# Substitutions in a minibinder against a Methylobacterium polyhydroxyalkanoic acid system protein

The target surface covered by this binder consisted of helices lined with aliphatic, aromatic and some charged side chains, together with neighboring strands and loops. It belonged to a polyhydroxyalkanoic acid system protein from Methylobacterium, and the sequence used may represent one domain. The binder was a three-helix protein of 70 residues.

Target sequence: MPKRLTITVPHALGAAEVRRRIDLHMDWAFRRLEAEKIRVEAEDWLGNRRAFSGSGYGQTARVAIQVADDALEVEALVPWMASLFAPVIESVGRHYVGRLLSDEAA

Starting binder: MSKADQYRERFKELFISGDASDEELEKLSDEFLEVLAKELGRPHFTKEERNSFFFLLKIAIGISIVFEEQ

Structure prediction before any mutation:
């Protein structure tokens, strides 16, 4: 049974700027993940929502990003083993979303 | 704090700092899975279960590298 994880991070950038940063950095992230033998497929933006899937080692994960003017929500469906690791996944995810929303990623 | 929680904290530190080598992560992962199996009353995790953990590990490493190298 897959594990559902959700994080929400506030910001003051506006939805358009966050989408721009996502698009800017996600191509690089996909190339790095493919180098680790994780195949990534991305859907187009549907409004302020974009969905991704990753697969490798016989496993699959799905991620959906919902961007608002004042917050970014990331929802992931990951293998059940993630349940044994969930606080780490949430903490690490929140850390890197924070970096995406910081001046470093502009 | 349980033994498993100690490993969870160690992983968190390694993924955020980006200081772990592949060898260190593999060894830490083997130790963690041994602790978890014991806590769950199982002799070991199956190959598919170990692959699931490895999949999660490789995703975390890949994301960490993106932010360390940009």
């Amino acid at each position: 049974m897959p594990k559902r994880l959700t994080i929400t991070v506030p910001h003051a950038l506006g939805a358009a700027e966050v989408r721009r940063r996502i698009d800017l950095h996600m191509d690089w992230a996909f190339r790095r993940l493919e180098a680790e033998k994780i195949r990534v497929e991305a859907e187009d933006w549907l409004g302020n929502r974009r969905a991704f899937s990753g697969s490798g080692y016989g496993q699959t994960a799905r991620v959906a990003i919902q961007v608002a003017d004042d917050a970014l929500e990331v929802e992931a469906l990951v293998p059940w083993m993630a349940s044994l690791f969930a606080p780490v996944i949430e903490s690490v995810g929140r850390h890197y979303v924070g970096r995406l929303l910081s001046d470093e990623a502009a | 704090m349980s033994k498993a929680d100690q490993y969870r904290e160690r992983f968190k530190e390694l993924f955020i700092s980006g200081d772990a080598s592949d060898e260190e992560l593999e060894k830490l992962s083997d130790e963690f899975l041994e602790v978890l199996a014991k806590e769950l009353g199982r002799p070991h995790f199956t190959k598919e279960e170990r692959n699931s953990f490895f999949f999660l590990l490789k995703i975390a490493i890949g994301i960490s590298i993106v932010f360390e190298e940009q």

Every structure and outcome here was a computed prediction, with no affinity measurement behind it. Each mutant was built on and compared with the incumbent, the best design up to that point.

## K58S

Lys58, in the binder's third helix, formed a salt bridge with target Glu36 and lay against target Ile38 and Tyr57. Replacing it with serine was expected to reduce affinity sharply. The mutant could not be placed reliably on the target, so its contacts were unknown, and the result did not establish that the salt bridge itself was needed.

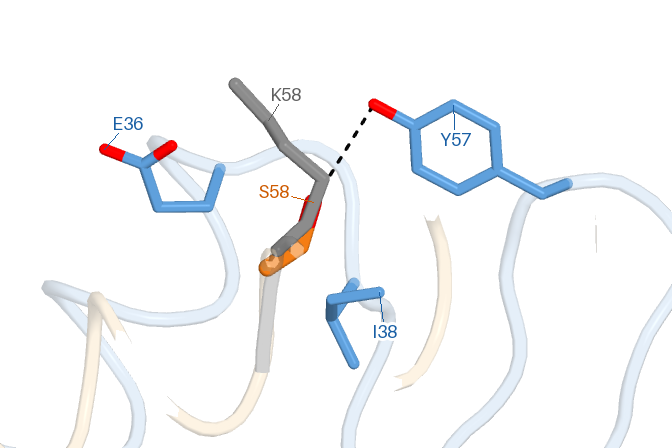
K58S, with the old side chain in gray, the new one in orange, and target Glu36, Ile38 and Tyr57 in blue. Only one of the repeated predictions is pictured each time, with dashes for its possible hydrogen bonds; the discussion ignores those that don't recur across predictions.

## F15Y

In the binder's first helix, Phe15 rested against target Phe85, Val88 and Val92, while its backbone hydrogen-bonded to target Tyr96. A large reduction in affinity was expected with tyrosine. No dependable model of the complex emerged, but the added hydroxyl may have been hard to accommodate in this nonpolar patch.

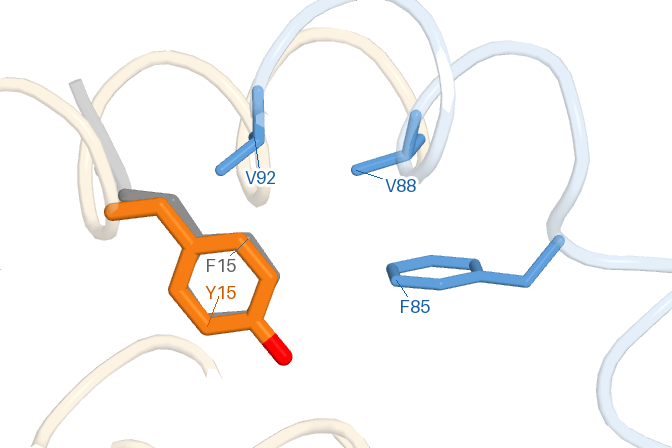
F15Y beside target Phe85, Val88 and Val92.

## F15M/F32Y/E68K

This mutant changed binder Phe15 again, along with Phe32 in the second helix, which touched target Phe85, and Glu68 in the third, which paired with target Arg99. Together the substitutions were expected to reduce affinity.

Met15 kept target Val88 and Val92 but lost Phe85 and the backbone bond to Tyr96. Tyr32 still touched target Phe85, Lys68 found no lasting partner, and binder Arg8 lost its hydrogen bond to the backbone of target Leu84. The missing polar contacts may have mattered, although no single substitution could be blamed.

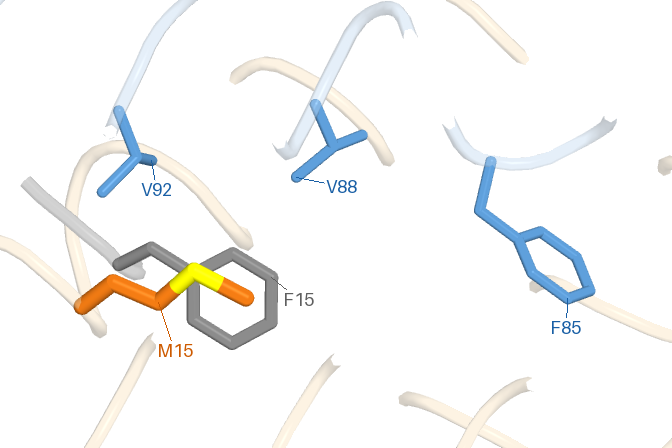
F15M with target Phe85, Val88 and Val92.

## F67I

Near the end of the binder's third helix, Phe67 nestled among target Tyr96, Arg99 and Leu100 and made a backbone hydrogen bond to that arginine. Isoleucine was expected to reduce affinity. Its binding geometry was too uncertain to interpret, though a shorter, branched side chain plausibly could not cover the surface that the ring had.

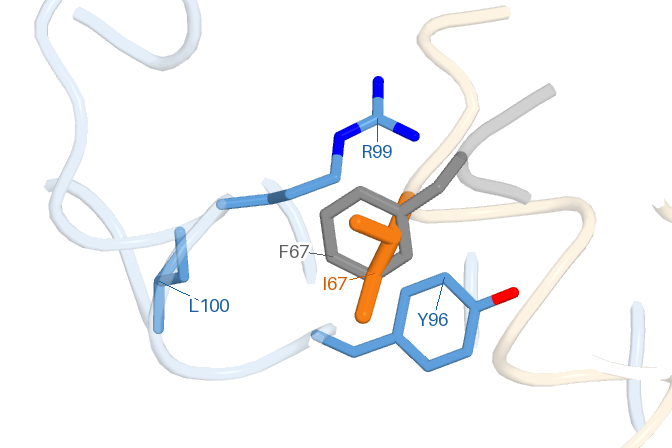
F67I among target Tyr96, Arg99 and Leu100.

## K58D

Aspartate reversed the charge of binder Lys58, the residue that contacted target Glu36, Ile38 and Tyr57. Affinity was expected to stay about the same, and the starting design remained the incumbent.

Asp58 lost the salt bridge but touched target Tyr57 and hydrogen-bonded to it. Elsewhere, binder Arg8 and Lys12 reached target Pro87, and binder Phe11 reached target Val88. These gains may have offset the loss. Since the bridge was dispensable here, its absence alone was a poor explanation for the serine result.

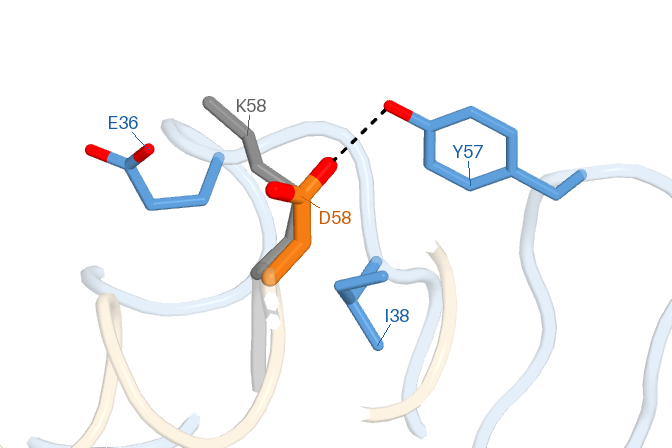
K58D next to target Glu36, Ile38 and Tyr57.

## F53N

Phe53, in the binder's third helix, met the ring of target Phe85. The change to asparagine was expected to reduce affinity. Asn53 only grazed target Met81 and Phe85, suggesting that a small polar amide was a poor substitute for an aromatic ring against this hydrophobic surface.

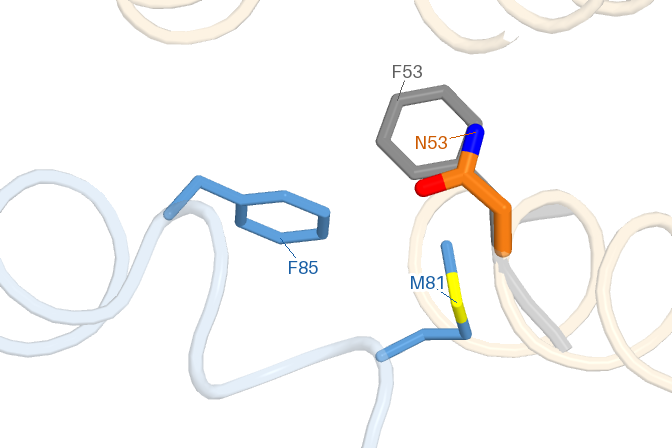
F53N near target Met81 and Phe85.

## E68N

Binder Glu68, the salt-bridge partner of target Arg99, was replaced with the shorter, neutral asparagine. This substitution was expected to enhance affinity, and the mutant became the incumbent.

Asn68 hydrogen-bonded to both Tyr96 and Arg99 of the target. An amide can donate and accept hydrogen bonds, which may have served better than a salt bridge competing with water. Binder Phe53 also gained contact with target Met81, and the backbone of binder Val66 bonded to target Trp28, although binder Ser52 lost its hydrogen bond to target Gln59.

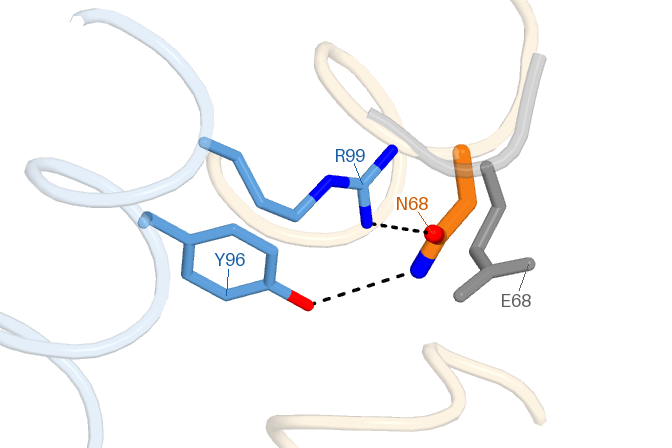
E68N with target Tyr96 and Arg99.

## H44S

His44 sat in the loop between the binder's second and third helices and had no persistent contact with the target. Serine left the expected affinity essentially unchanged and was not retained. It did not engage the target either, which probably explained the indifference.

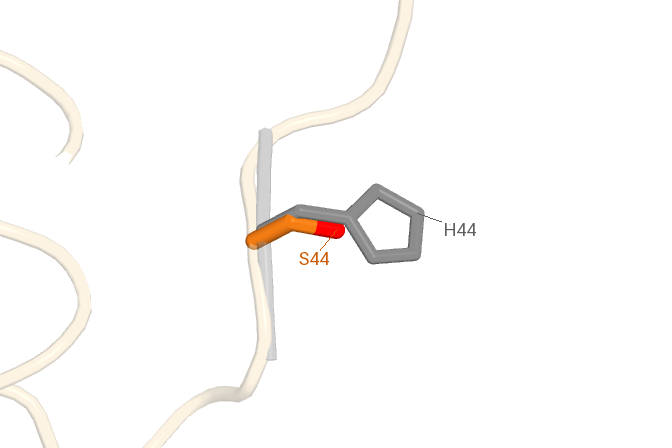
H44S, with no target residue near enough to be drawn.

## N68Y

Tyrosine took the place of binder Asn68, which had bonded to target Tyr96 and Arg99. The expected effect was reduced affinity. Tyr68 leaned on target Tyr96 but made neither hydrogen bond, and binder Phe53 lost target Met81. New contacts from the first helix apparently did not compensate. Taken with the glutamate result, this pointed to a preference for a compact hydrogen-bonding side chain.

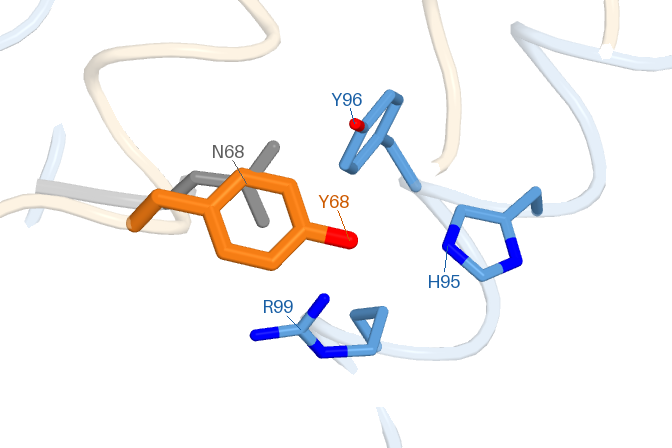
N68Y alongside target His95, Tyr96 and Arg99.

## F55M

From the binder's third helix, Phe55 spread across the target's strands and loops, touching Ile38, Gly54 through Tyr57, Gln59 through Ala61, and Pro79. Methionine here was expected to reduce affinity. It occupied the same site but no longer reached target Gly54, Ala61 or Pro79, and binder Phe53 and Leu56 both lost target Met81. A broad, flat ring probably fitted this stretch, with its glycines, better than a narrow, flexible chain.

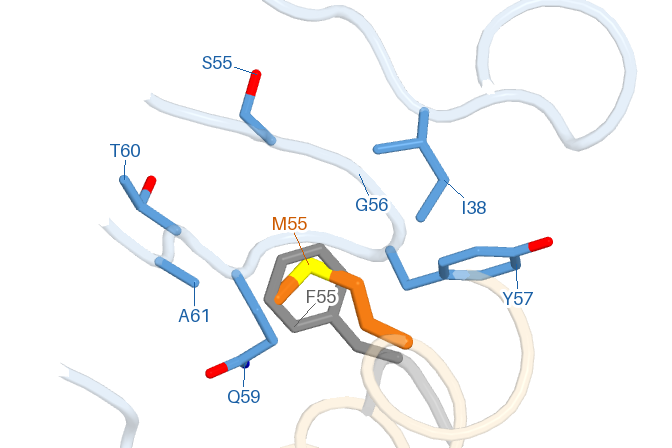
F55M against target Ile38, Ser55, Gly56, Tyr57, Gln59 and Thr60.

## F15W

Binder Phe15, which faced target Phe85, Val88 and Val92, was enlarged to tryptophan. The mutant was expected to have greatly reduced affinity.

Trp15 kept those partners and the backbone bond to target Tyr96, so its own contacts did not explain the result. Farther away, binder Phe53 lost target Met81, binder Leu57 lost target Phe85, and binder Val66 lost its bond to target Trp28, while other contacts formed. The bulk may have shifted the binder. As with tyrosine, exceeding the size of phenylalanine appeared costly.

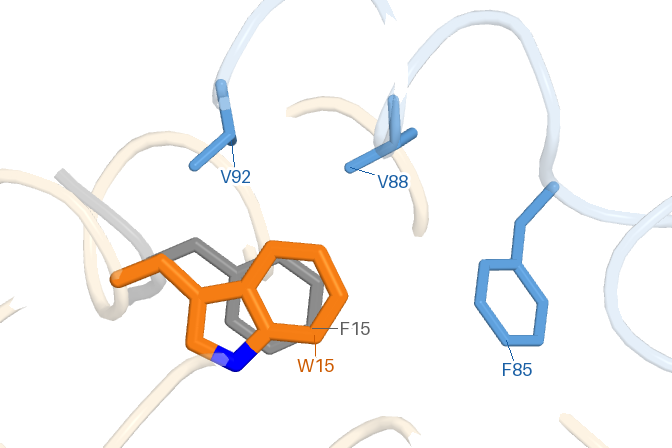
F15W facing target Phe85, Val88 and Val92.

## E69L

Glu69, in the binder's C-terminal tail, formed a salt bridge with target Arg32. Exchanging it for leucine was expected to reduce affinity. Leu69 settled against target Trp28 instead, and the backbone bond from binder Val66 to that tryptophan disappeared. The new nonpolar contact seemed worth less than the polar ones given up.

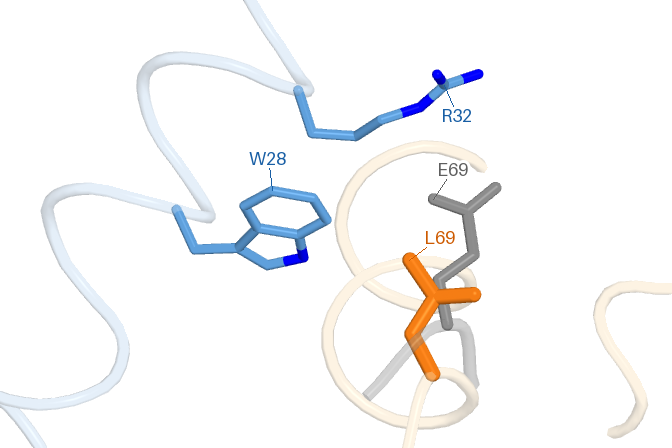
E69L with target Trp28 and Arg32.

## L56Y

In the incumbent's third helix, Leu56 fitted among target Val78, Met81, Ala82 and Phe85. A reduction in affinity was expected from tyrosine. The ring kept target Val78 and Ala82 but traded Met81 and Phe85 for Ala61 and Pro79, and binder Phe45 lost target Leu84. The longer side chain probably had to point away from the hydrophobic helix surface that leucine had covered.

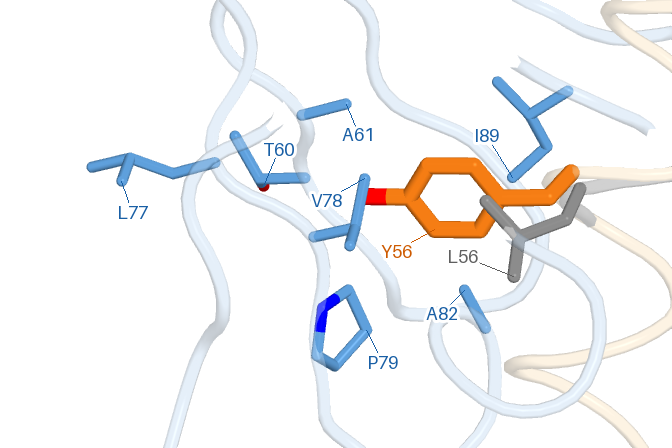
L56Y amid target residues including Ala61, Val78, Pro79 and Ala82.

## I65R

Ile65, late in the binder's third helix, lay against target Arg32. Arginine at this position was expected to enhance affinity greatly, and I65R joined E68N in the incumbent.

Arg65 ran alongside target Arg32 and Glu36 and formed a salt bridge with the glutamate. This brought two positive charges close together, but the new ion pair apparently outweighed the repulsion. Arginine's length probably let it keep the old contact while reaching an acidic partner that isoleucine could not use.

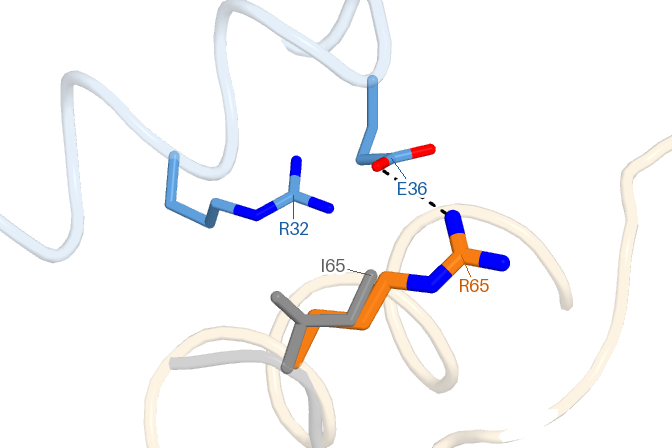
I65R beside target Arg32 and Glu36.

## F15L/S52A/V66A

Three binder side chains were made smaller. Phe15 had touched target Phe85, Val88 and Val92. In the third helix, Ser52 had touched target Gln59 and Met81, and Val66 had touched target Ala29 and Arg32. The combination was expected to enhance affinity, and all three substitutions were carried forward.

Leu15 kept only target Val92 and the backbone bond to Tyr96. Ala52 added target Pro79, and Ala66 preserved valine's contacts, including the backbone bond to target Trp28. Binder Lys12 gained target Pro87 and Val88, and binder Phe32 gained target Phe85, while binder Leu57 and Arg65 lost some packing. Smaller side chains may have let the helices settle differently, but the benefit could not be assigned to any one of them.

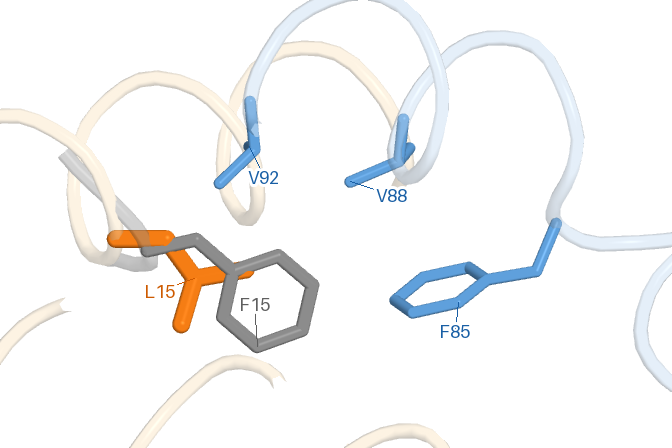
F15L near target Phe85, Val88 and Val92.

## E69D

Binder Glu69, still paired with target Arg32, was shortened to aspartate. No appreciable change in affinity was expected, so the incumbent kept glutamate. Asp69 preserved the salt bridge. Read alongside the leucine result, this suggested that negative charge mattered more here than length.

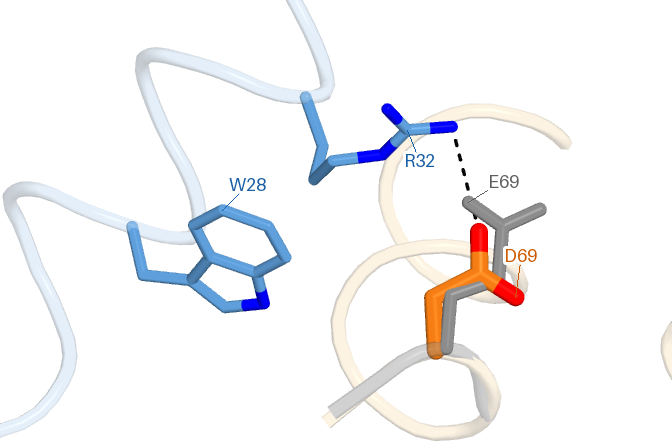
E69D next to target Trp28 and Arg32.

## L57Y

Leu57, in the binder's third helix, by now made only glancing contact with target Phe85. Introducing tyrosine was expected to reduce affinity. The new ring was equally marginal at the interface, and binder Lys12 lost target Pro87. These contacts explained little, though the larger side chain might have disturbed the binder's own packing.

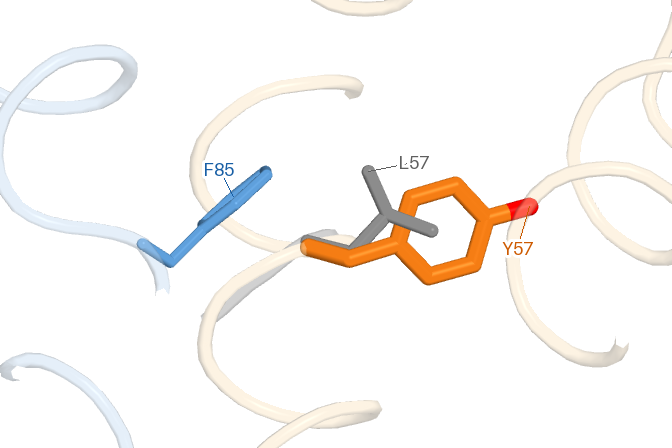
Binder L57Y near target Phe85.

## E49F/A52N/I59V

All three positions lay in the binder's third helix. Glu49 had touched target Met81; Ala52, target Gln59, Pro79 and Met81; and Ile59, target Leu33 and Ile38. This set was expected to reduce affinity severely, and the incumbent stood.

Phe49 added target Trp80 and Leu84, while binder Phe45 lost target Met81 and Leu84, as though one ring had displaced the other. Asn52 hydrogen-bonded to target Gln59 but lost Pro79, and Val59 fell short of target Leu33. The individual effects were inseparable, but new contacts seemed to have come at the expense of established ones.

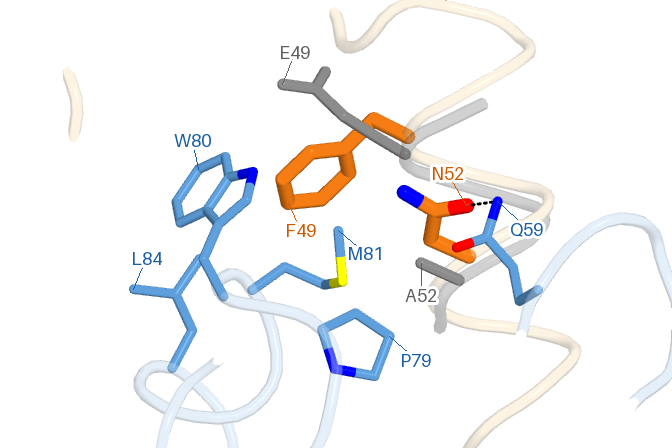
A52N and E49F with target Gln59, Pro79, Trp80, Met81 and Leu84.

## The design carrying F15L/S52A/I65R/V66A/E68N

The last incumbent was the best design overall. Its five substitutions were expected to enhance affinity greatly over the starting binder, and its interface was modelled with confidence.

Final binder: MSKADQYRERFKELLISGDASDEELEKLSDEFLEVLAKELGRPHFTKEERNAFFFLLKIAIGISRAFNEQ

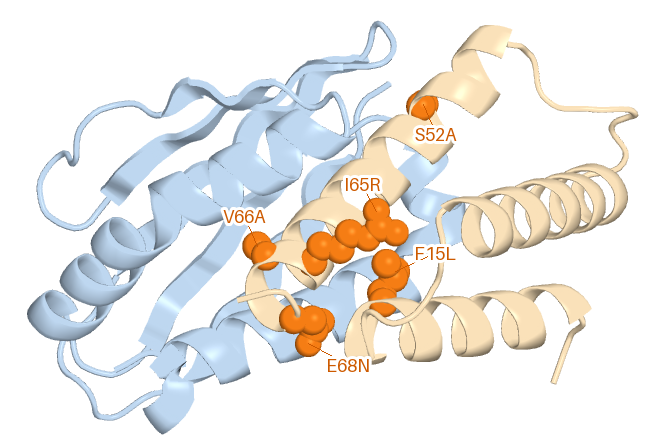
The whole final complex, with the target in pale blue, the binder in pale orange and the side chains that differ from the start as orange spheres.

## What the predictions favored against this target

The predictions favored a hydrophobic interface carried largely by the binder's third helix. Phenylalanine was preferred at position 53 against target Phe85, at 55 across the target's strands, and at 67 against target Tyr96, Arg99 and Leu100. Leucine suited position 56, beside target Val78, Met81 and Ala82. In the first helix, position 15 called for a nonpolar residue no larger than phenylalanine, with leucine tested only in company with alanines at 52 and 66.

Toward the binder's C terminus, the predictions rewarded matched polar groups: arginine at 65 for target Glu36, asparagine at 68 for target Tyr96 and Arg99, and either acidic residue at 69 for target Arg32. Binder position 58 accepted lysine or aspartate, each with a polar partner, but not serine.

The changes to avoid in the binder, by these predictions, were larger aromatic side chains at 15, 56, 57 and 68, loss of the rings at 53, 55 and 67, and the exchange of a well-paired polar group for a nonpolar contact.